# Side-chain replacements in a minibinder against a DUF4258 protein

An arginine on a helix, with a histidine one turn before it and a second arginine one turn after, marked the binding site on the target, a bacterial DUF4258 domain-containing protein. Neighboring strands and loops completed the surface.

Target sequence: MSGGEAQGERRLRITEAHLHPHLRTRMHQRGLTLEEIERVMNEGWEAPDAKPGTWGRVLVFPYGREWEGQYFEEKEVRVYYKLTPEGIVLLTAIARYGKGFLRREE

Starting sequence of the 73-residue minibinder: GPPVDDNEVEYIITQGEPEAAISLARRMAEKGEKERARKFIERRLKFDKEVFGYTDEEVERLRKEFYEVVDSQ

This is the structural model for those sequences.
Amino acid sequence: MSGGEAQGERRLRITEAHLHPHLRTRMHQRGLTLEEIERVMNEGWEAPDAKPGTWGRVLVFPYGREWEGQYFEEKEVRVYYKLTPEGIVLLTAIARYGKGFLRREE
Amino acid sequence: GPPVDDNEVEYIITQGEPEAAISLARRMAEKGEKERARKFIERRLKFDKEVFGYTDEEVERLRKEFYEVVDSQ
Repeated sequence: MSGGEAQGERRLRITEAHLHPHLRTRMHQRGLTLEEIERVMNEGWEAPDAKPGTWGRVLVFPYGREWEGQYFEEKEVRVYYKLTPEGIVLLTAIARYGKGFLRREE
Repeated sequence: GPPVDDNEVEYIITQGEPEAAISLARRMAEKGEKERARKFIERRLKFDKEVFGYTDEEVERLRKEFYEVVDSQ
């Protein structure tokens, strides 16, 4: 019996197989990458607005870009998912650009 | 704007409560934009079915409710 609580952290590795087709389409439309989605799932906090039977995670990213003369300091990404017997399915995402997005400690 | 920003319409299609969707559809219809309201309704119902797994019966019930509101304007 080799023991241990070797790694205490459980990091989700998000792959194309986890993505509902709608989320894949939304990622193209919103310029979201698997890396960003994975960070939301692992580093984010609970989203307050997930539909019953689903869950959500939220993360705020630095953005720091100007667009048509307006400066956007941050990007907020929310990822919504469900759990199935076959594993986690990421359903869709919402991206917003702005500043002062609220953060919540876990 | 930046690559794409989700606005009220897109938010309500994906995460809005039924009451918020009804309210938005009503506002569109009140402005005389009934066809836009019907397209919005169908986008939300398609999303409900395909992404959140609503049954055909649930979708049809909601469609009747939404259209009754829009068509009464």

All structures and outcomes described here were computed, and none was verified by measurement. Each variant was built from, and compared with, the best design at that point, called the reference.

## 1. Q15F

According to the prediction, the Q15F variant bound the target less well than the starting design. Q15, in the binder's first helix, had hydrogen-bonded to the backbone of target D49 and rested against Y80. Phenylalanine cannot make that bond, which may explain why the variant could not be placed with confidence. Q15 was retained.

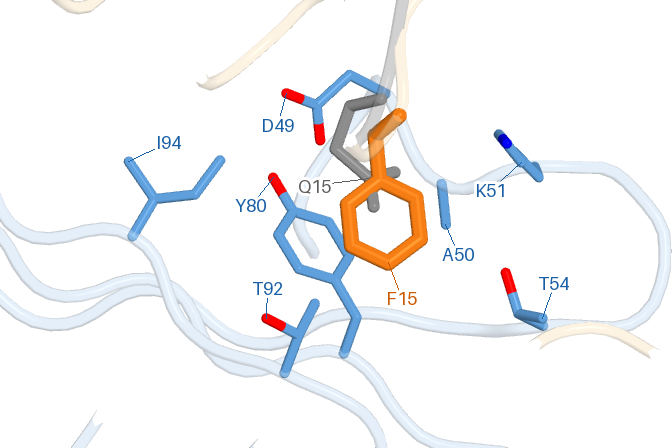
Q15F near target D49, K51 and Y80, with the old side chain in gray, the new one in orange and target residues in blue. Dashes in these pictures mark polar contacts in a single prediction; the discussion ignores those that don't recur across predictions.

## 2. F52E

Taken on its own, F52E appeared roughly neutral for predicted binding. F52, in the binder's third helix, had lain against target K51 and T54, whereas glutamate formed a salt bridge with K51 in a different pose. The charge pair may have offset the lost packing. The reference was unchanged.

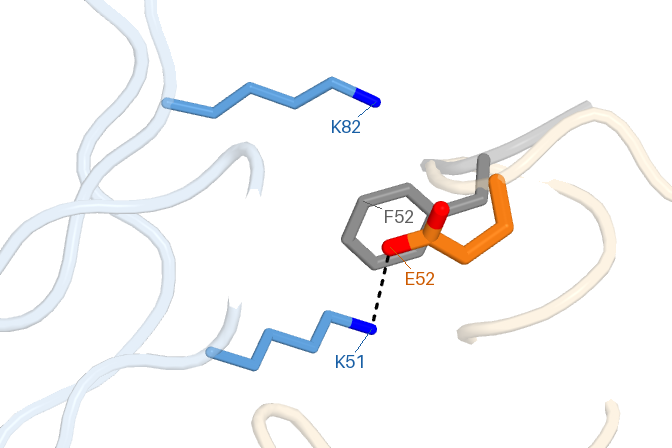
F52E near target K51 and K82, with the old binder laid onto the new pose.

## 3. D5Y

With D5Y, the complex was expected to form about as readily as before. Both side chains, in the loop before the binder's first helix, leaned on target Y97. A salt bridge appeared between binder E10 and target R30 without evident benefit, and the replacement was not kept.

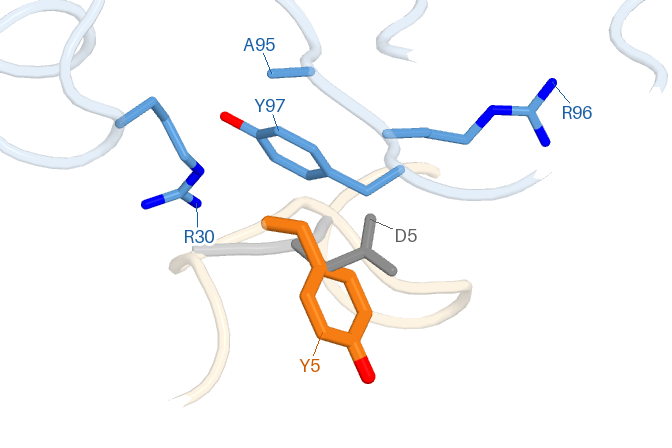
D5Y beside target R30, R96 and Y97.

## 4. E10D

In silico, the affinity of the E10D variant improved greatly over the reference. E10, in the binder's first helix, had only grazed target R26 and R30. Aspartate formed salt bridges with both and hydrogen-bonded to target H22 and T92.

The pose shifted, so that binder N7 met target I94 and bonded to the backbone of A95, while binder Y11 bonded to the backbone of target D49. Binder V4 and D6 lost their contacts with target R30. Since the charge was unchanged, the shorter side chain probably let the helix settle with its carboxylate better placed against the arginines. This variant became the reference.

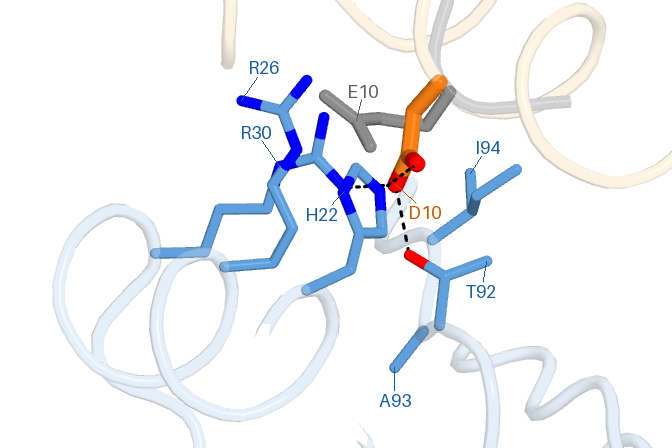
E10D among target H22, R26, R30 and T92, with the old binder laid onto the new pose.

## 5. E50V

Swapping in E50V gave a much weaker predicted binder. Neither side chain at this third-helix position held a stable target contact, although binder D10 lost its packing against target T92. Removing an acid near a largely basic site may have mattered, but the contacts did not explain so large a decline. E50 stayed.

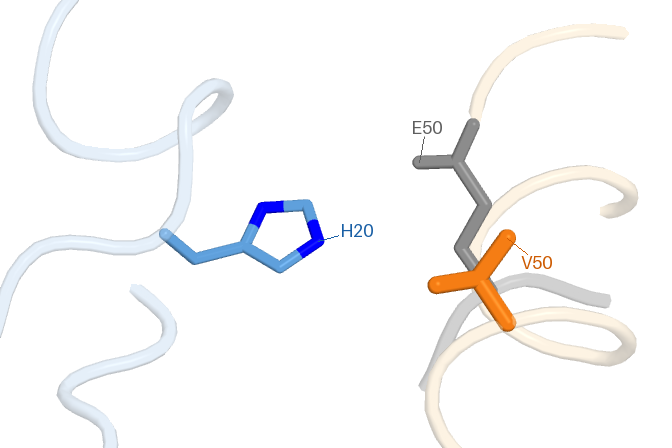
E50V near target H20.

## 6. R43E

The R43E variant was predicted to bind better than the reference. R43, in the binder's third helix, had placed a positive charge close to target R26. Glutamate formed a salt bridge with that arginine and a hydrogen bond to target H22. Turning repulsion into attraction was the likely source of the gain, and R43E was carried forward alongside E10D.

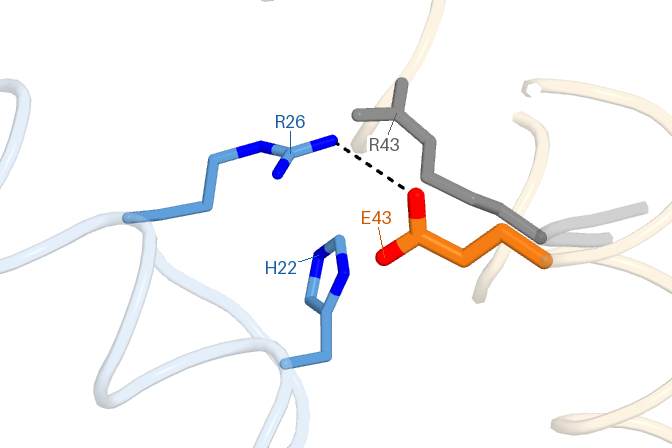
R43E beside target H22 and R26.

## 7. Q15I and F52R

Taken together, Q15I and F52R appeared to disfavor modelled binding strongly. In the reference, binder Q15 hydrogen-bonded to target T54 and the K51 backbone, and binder F52 lay against the same residues. The variant had no reliable pose. Isoleucine removed the bonding amide and arginine may have repelled K51, but their effects could not be separated. Neither was kept.

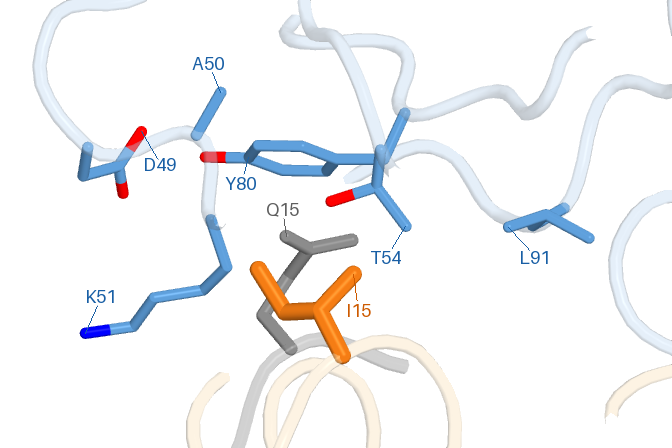
Q15I near target K51, T54 and Y80.

## 8. D10T and Q15V

When the binder carried D10T and Q15V, its complex was expected to form far less readily. Threonine lacked the charge that had paired binder D10 with target R26 and R30, and valine lacked the amide that had linked binder Q15 to target K51 and T54. Either loss could have contributed, and no dependable placement emerged. The reference stood.

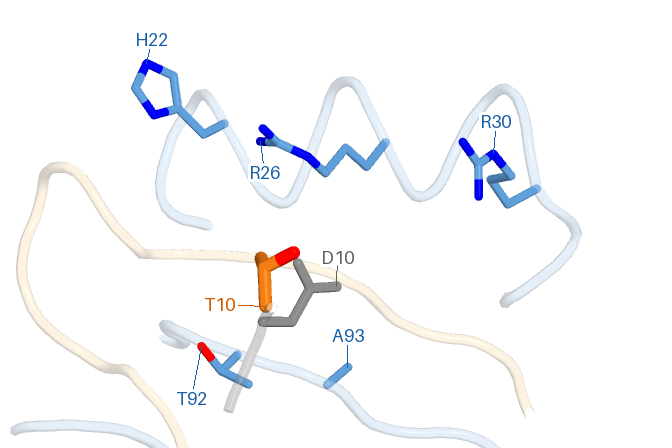
D10T near target H22, R26, R30 and T92.

## 9. K31Q and F47V

Computed affinity improved over the reference with K31Q and F47V. Position 31, in the binder's second helix, had no lasting target contact before or after. F47, in the third, had pressed against target H20, H22 and L91, whereas valine only brushed H20.

Elsewhere, binder D6 gained a salt bridge with target R30, the backbone of binder D10 bonded to target T92, and binder P2 left target W67, F72 and Y97. A smaller residue 47 may have eased the seating of the first helix, or losing a lysine may have suited the basic site. Neither replacement was tested alone, and both entered the reference.

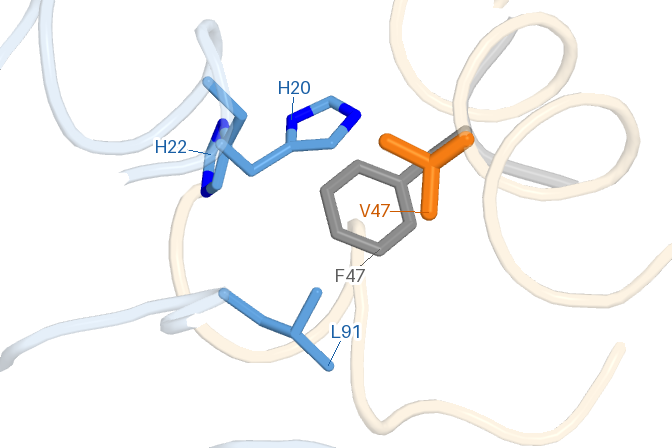
F47V beside target H20, H22 and L91.

## 10. V47K

Introducing V47K left the design a far weaker binder in the model. Valine had made only glancing contact with target H20, and the lysine variant could not be positioned reliably. A long, positive side chain was plausibly a poor match for this histidine- and arginine-rich region. V47 was retained.

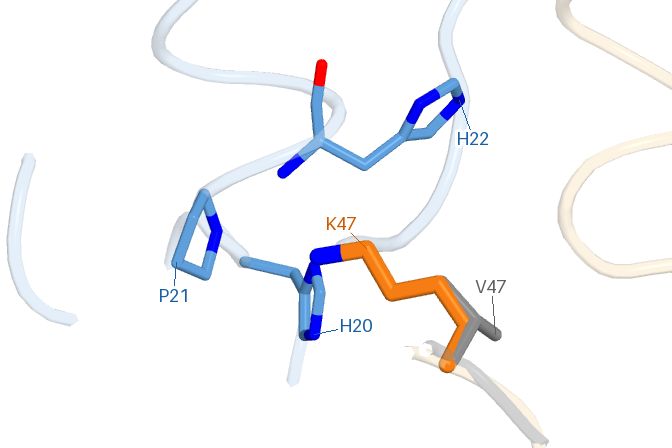
V47K near target H20, P21 and H22, with the variant laid onto the earlier design's pose.

## 11. N7L and F52Y

According to the prediction, the variant with N7L and F52Y bound much worse than the reference. N7, in the binder's first helix, had touched target I94 and hydrogen-bonded to the A95 backbone, while leucine merely skimmed A95 and Y97. The pose shifted, and binder D6 lost its salt bridge with target R30. Tyrosine preserved the contacts of binder F52 with target K51 and T54, making N7L the likelier cause, although this pair could not establish that. Both were dropped.

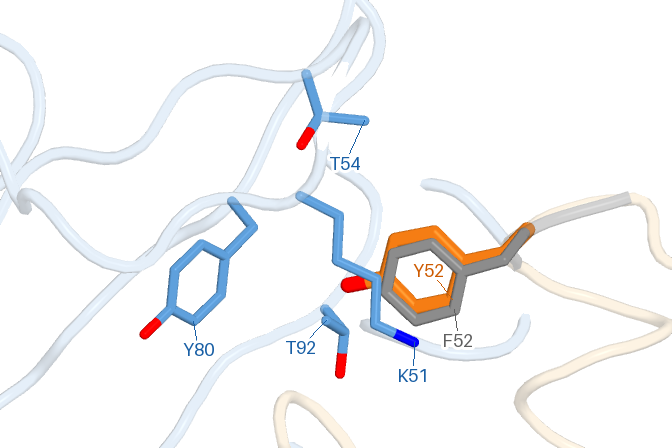
F52Y near target K51 and T54, with the old binder laid onto the new pose.

## 12. E68D

By itself, E68D appeared to leave predicted binding about the same. Neither acid, in the binder's fourth helix, engaged the target consistently, so a shorter side chain of equal charge presumably had little to alter. The reference kept E68.

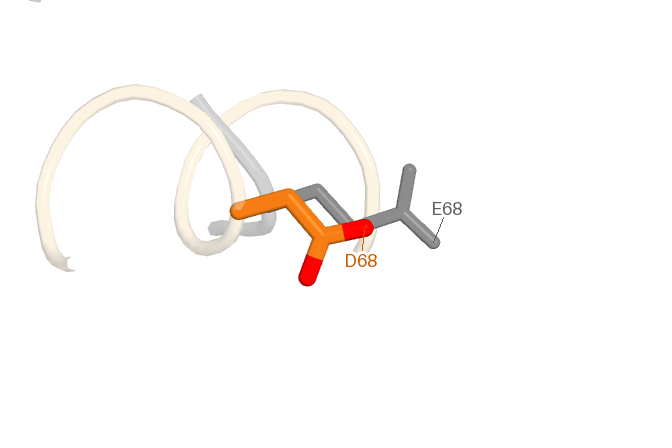
E68D, with no target residue close enough to be drawn.

## 13. N7L

With N7L alone, the complex was predicted to form much less readily. Leucine gave up the asparagine's contacts with target I94 and the A95 backbone and lay against R96 and Y97 in a shifted pose. Hydrogen bonds from binder D10 to target T92 and from binder Y11 to target D49 also disappeared. N7L was thus sufficient for a large decline without F52Y, probably because leucine could not bond to the target strand. It was discarded.

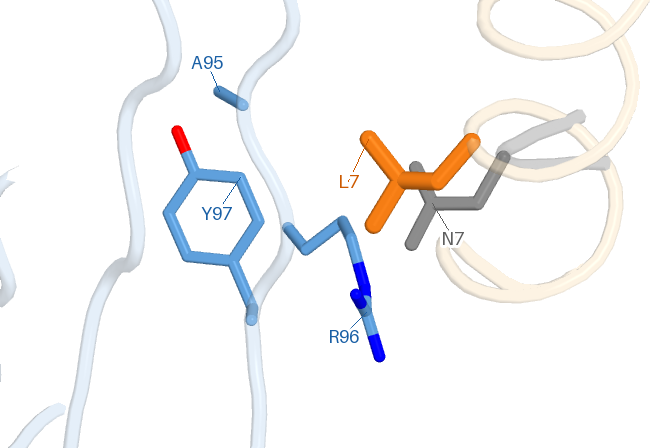
N7L near target A95, R96 and Y97, with the old binder laid onto the new pose.

## 14. Q15M

In silico, the affinity of the Q15M variant fell sharply relative to the reference. Methionine made packing contacts with target K51 and Y80 but lacked glutamine's hydrogen bonds to T54 and the K51 backbone. Binder D6 and N7 also lost contact with target R30 and I94, respectively. The two side chains are similar in length, which suggested that the amide mattered more than filling the space. Q15 stayed.

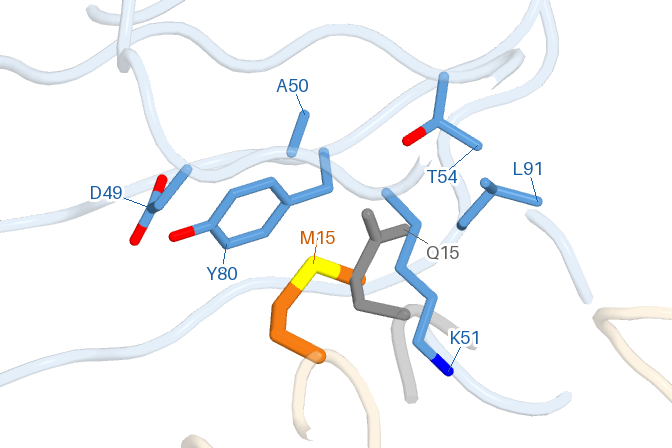
Q15M among target K51, T54 and Y80.

## 15. N7M

Swapping in N7M produced a far weaker predicted binder. Like leucine, methionine settled against target R96 and Y97 instead of contacting I94 and bonding to the A95 backbone. The salt bridge between binder D6 and target R30 was lost as well. A more flexible nonpolar chain was apparently no substitute for the amide, and the reference was unchanged.

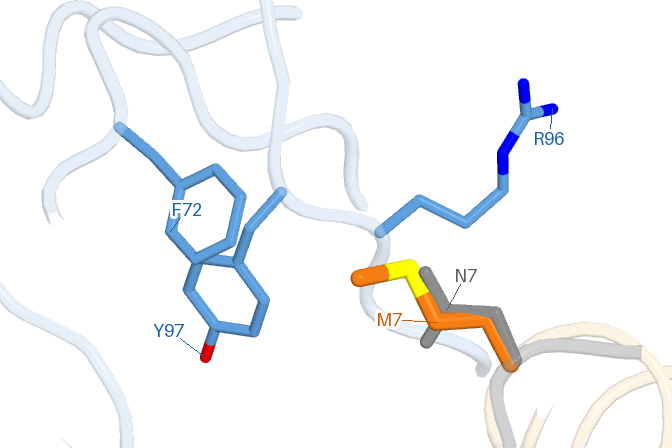
N7M near target F72, R96 and Y97, with the old binder laid onto the new pose.

## 16. Y11R

The Y11R variant was predicted to bind far worse than the reference. Y11, in the binder's first helix, had rested against target D49 and Y80 and hydrogen-bonded to the D49 backbone. Arginine lay against target I94 and formed no salt bridge with D49, while binder D6 lost its pairing with target R30. The ring and hydroxyl seemed to suit this spot better than a positive charge, and Y11 was kept.

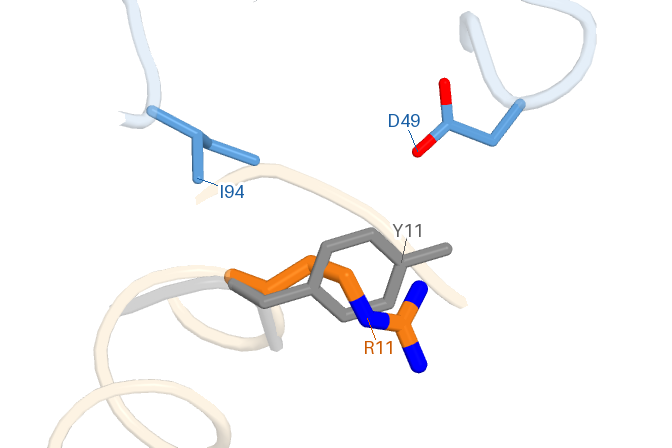
Y11R near target D49 and I94, with the old binder laid onto the new pose.

## 17. N7G

Taken on its own, N7G appeared highly unfavorable for computed binding. Glycine scarcely reached target I94 and lost the bond to the A95 backbone, and binder D10 and T14 lost hydrogen bonds to target T92. Because removing the side chain was also costly, the leucine and methionine results probably reflected more than bulk. Glycine may additionally have loosened the helix. N7 was retained.

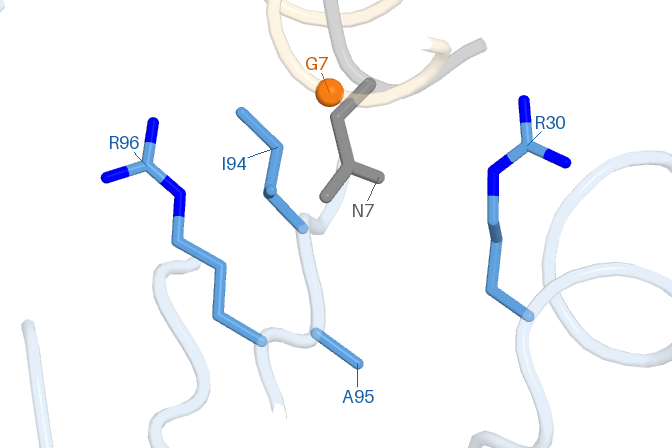
N7G beside target I94, A95 and R96.

## 18. E43Y

After the E43Y replacement, the complex was expected to form less readily. Binder E43 had lain against target H22 and paired with R26, whereas tyrosine found no persistent partner. Together with R43E, this suggested that the position benefited from a negative charge, beyond the removal of a positive one. E43 stayed.

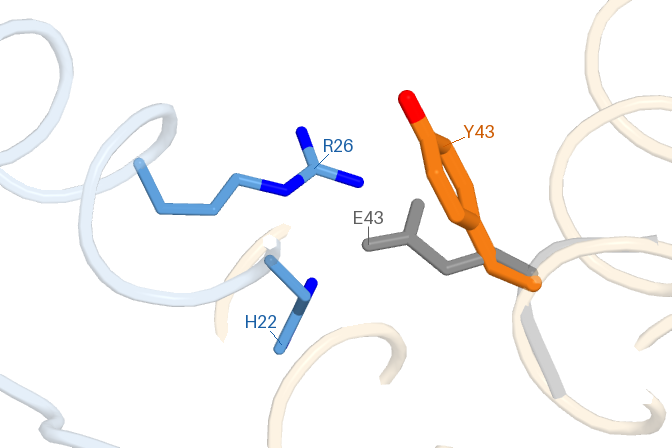
E43Y near target H22 and R26.

## 19. N7D and Y11W

Modelled affinity declined steeply with N7D and Y11W. Aspartate still touched target I94 and tryptophan still touched target Y80, but the hydrogen bonds to the backbones of A95 and D49 were gone. Aspartate lacks asparagine's hydrogen-bond donor, and tryptophan lacks tyrosine's hydroxyl. Either could have contributed, and neither was adopted.

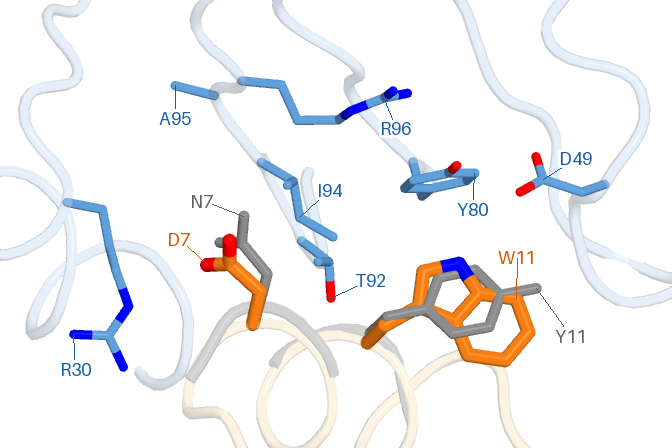
N7D and Y11W near target D49, Y80, I94 and A95.

## The final design and what the target favored

The best design was variant 9, which carried E10D, K31Q, R43E and F47V. It ranked far above the starting design, and its interface was predicted with confidence.

Final sequence: GPPVDDNEVDYIITQGEPEAAISLARRMAEQGEKERARKFIEERLKVDKEVFGYTDEEVERLRKEFYEVVDSQ

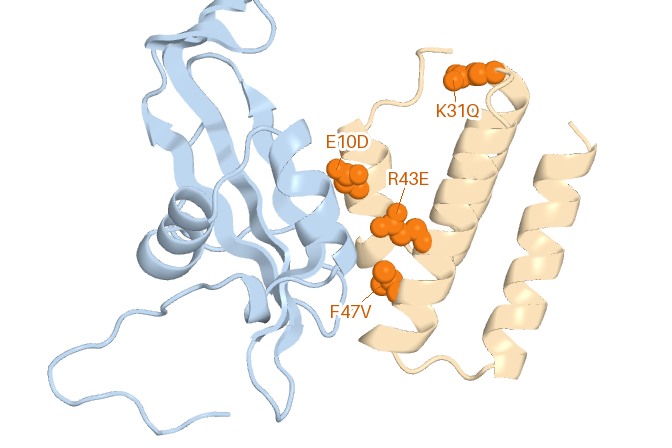
The final complex, with the target in pale blue, the binder in pale orange and side chains that differ from the start as orange spheres.

The predictions favored acidic side chains facing target R26 and R30. A short aspartate at binder position 10 reached both arginines, supported by E43 at R26 and D6 at R30. Length mattered as well as charge, since glutamate at position 10 ranked far lower.

Along the binder's first helix, they favored side chains that combined packing with hydrogen bonds to the target backbone: asparagine at 7 for A95, tyrosine at 11 for D49 and glutamine at 15 for K51. Binder I13 and T14 also met the target but were never varied. In the third helix, the best design had glutamate at 50, bonded to target H20, and valine at 47, whose benefit was not separated from that of K31Q. Binder F52 lay against target K51 and T54, although glutamate did about as well there in the starting design.

The predictions argued against nonpolar residues or glycine at binder position 7, nonpolar residues at 15, valine at 50, tyrosine at 43, and positive charges at 11, 43 or 47. At positions 7 and 15 in particular, none of the hydrophobic side chains tried made up for the loss of a well-placed amide.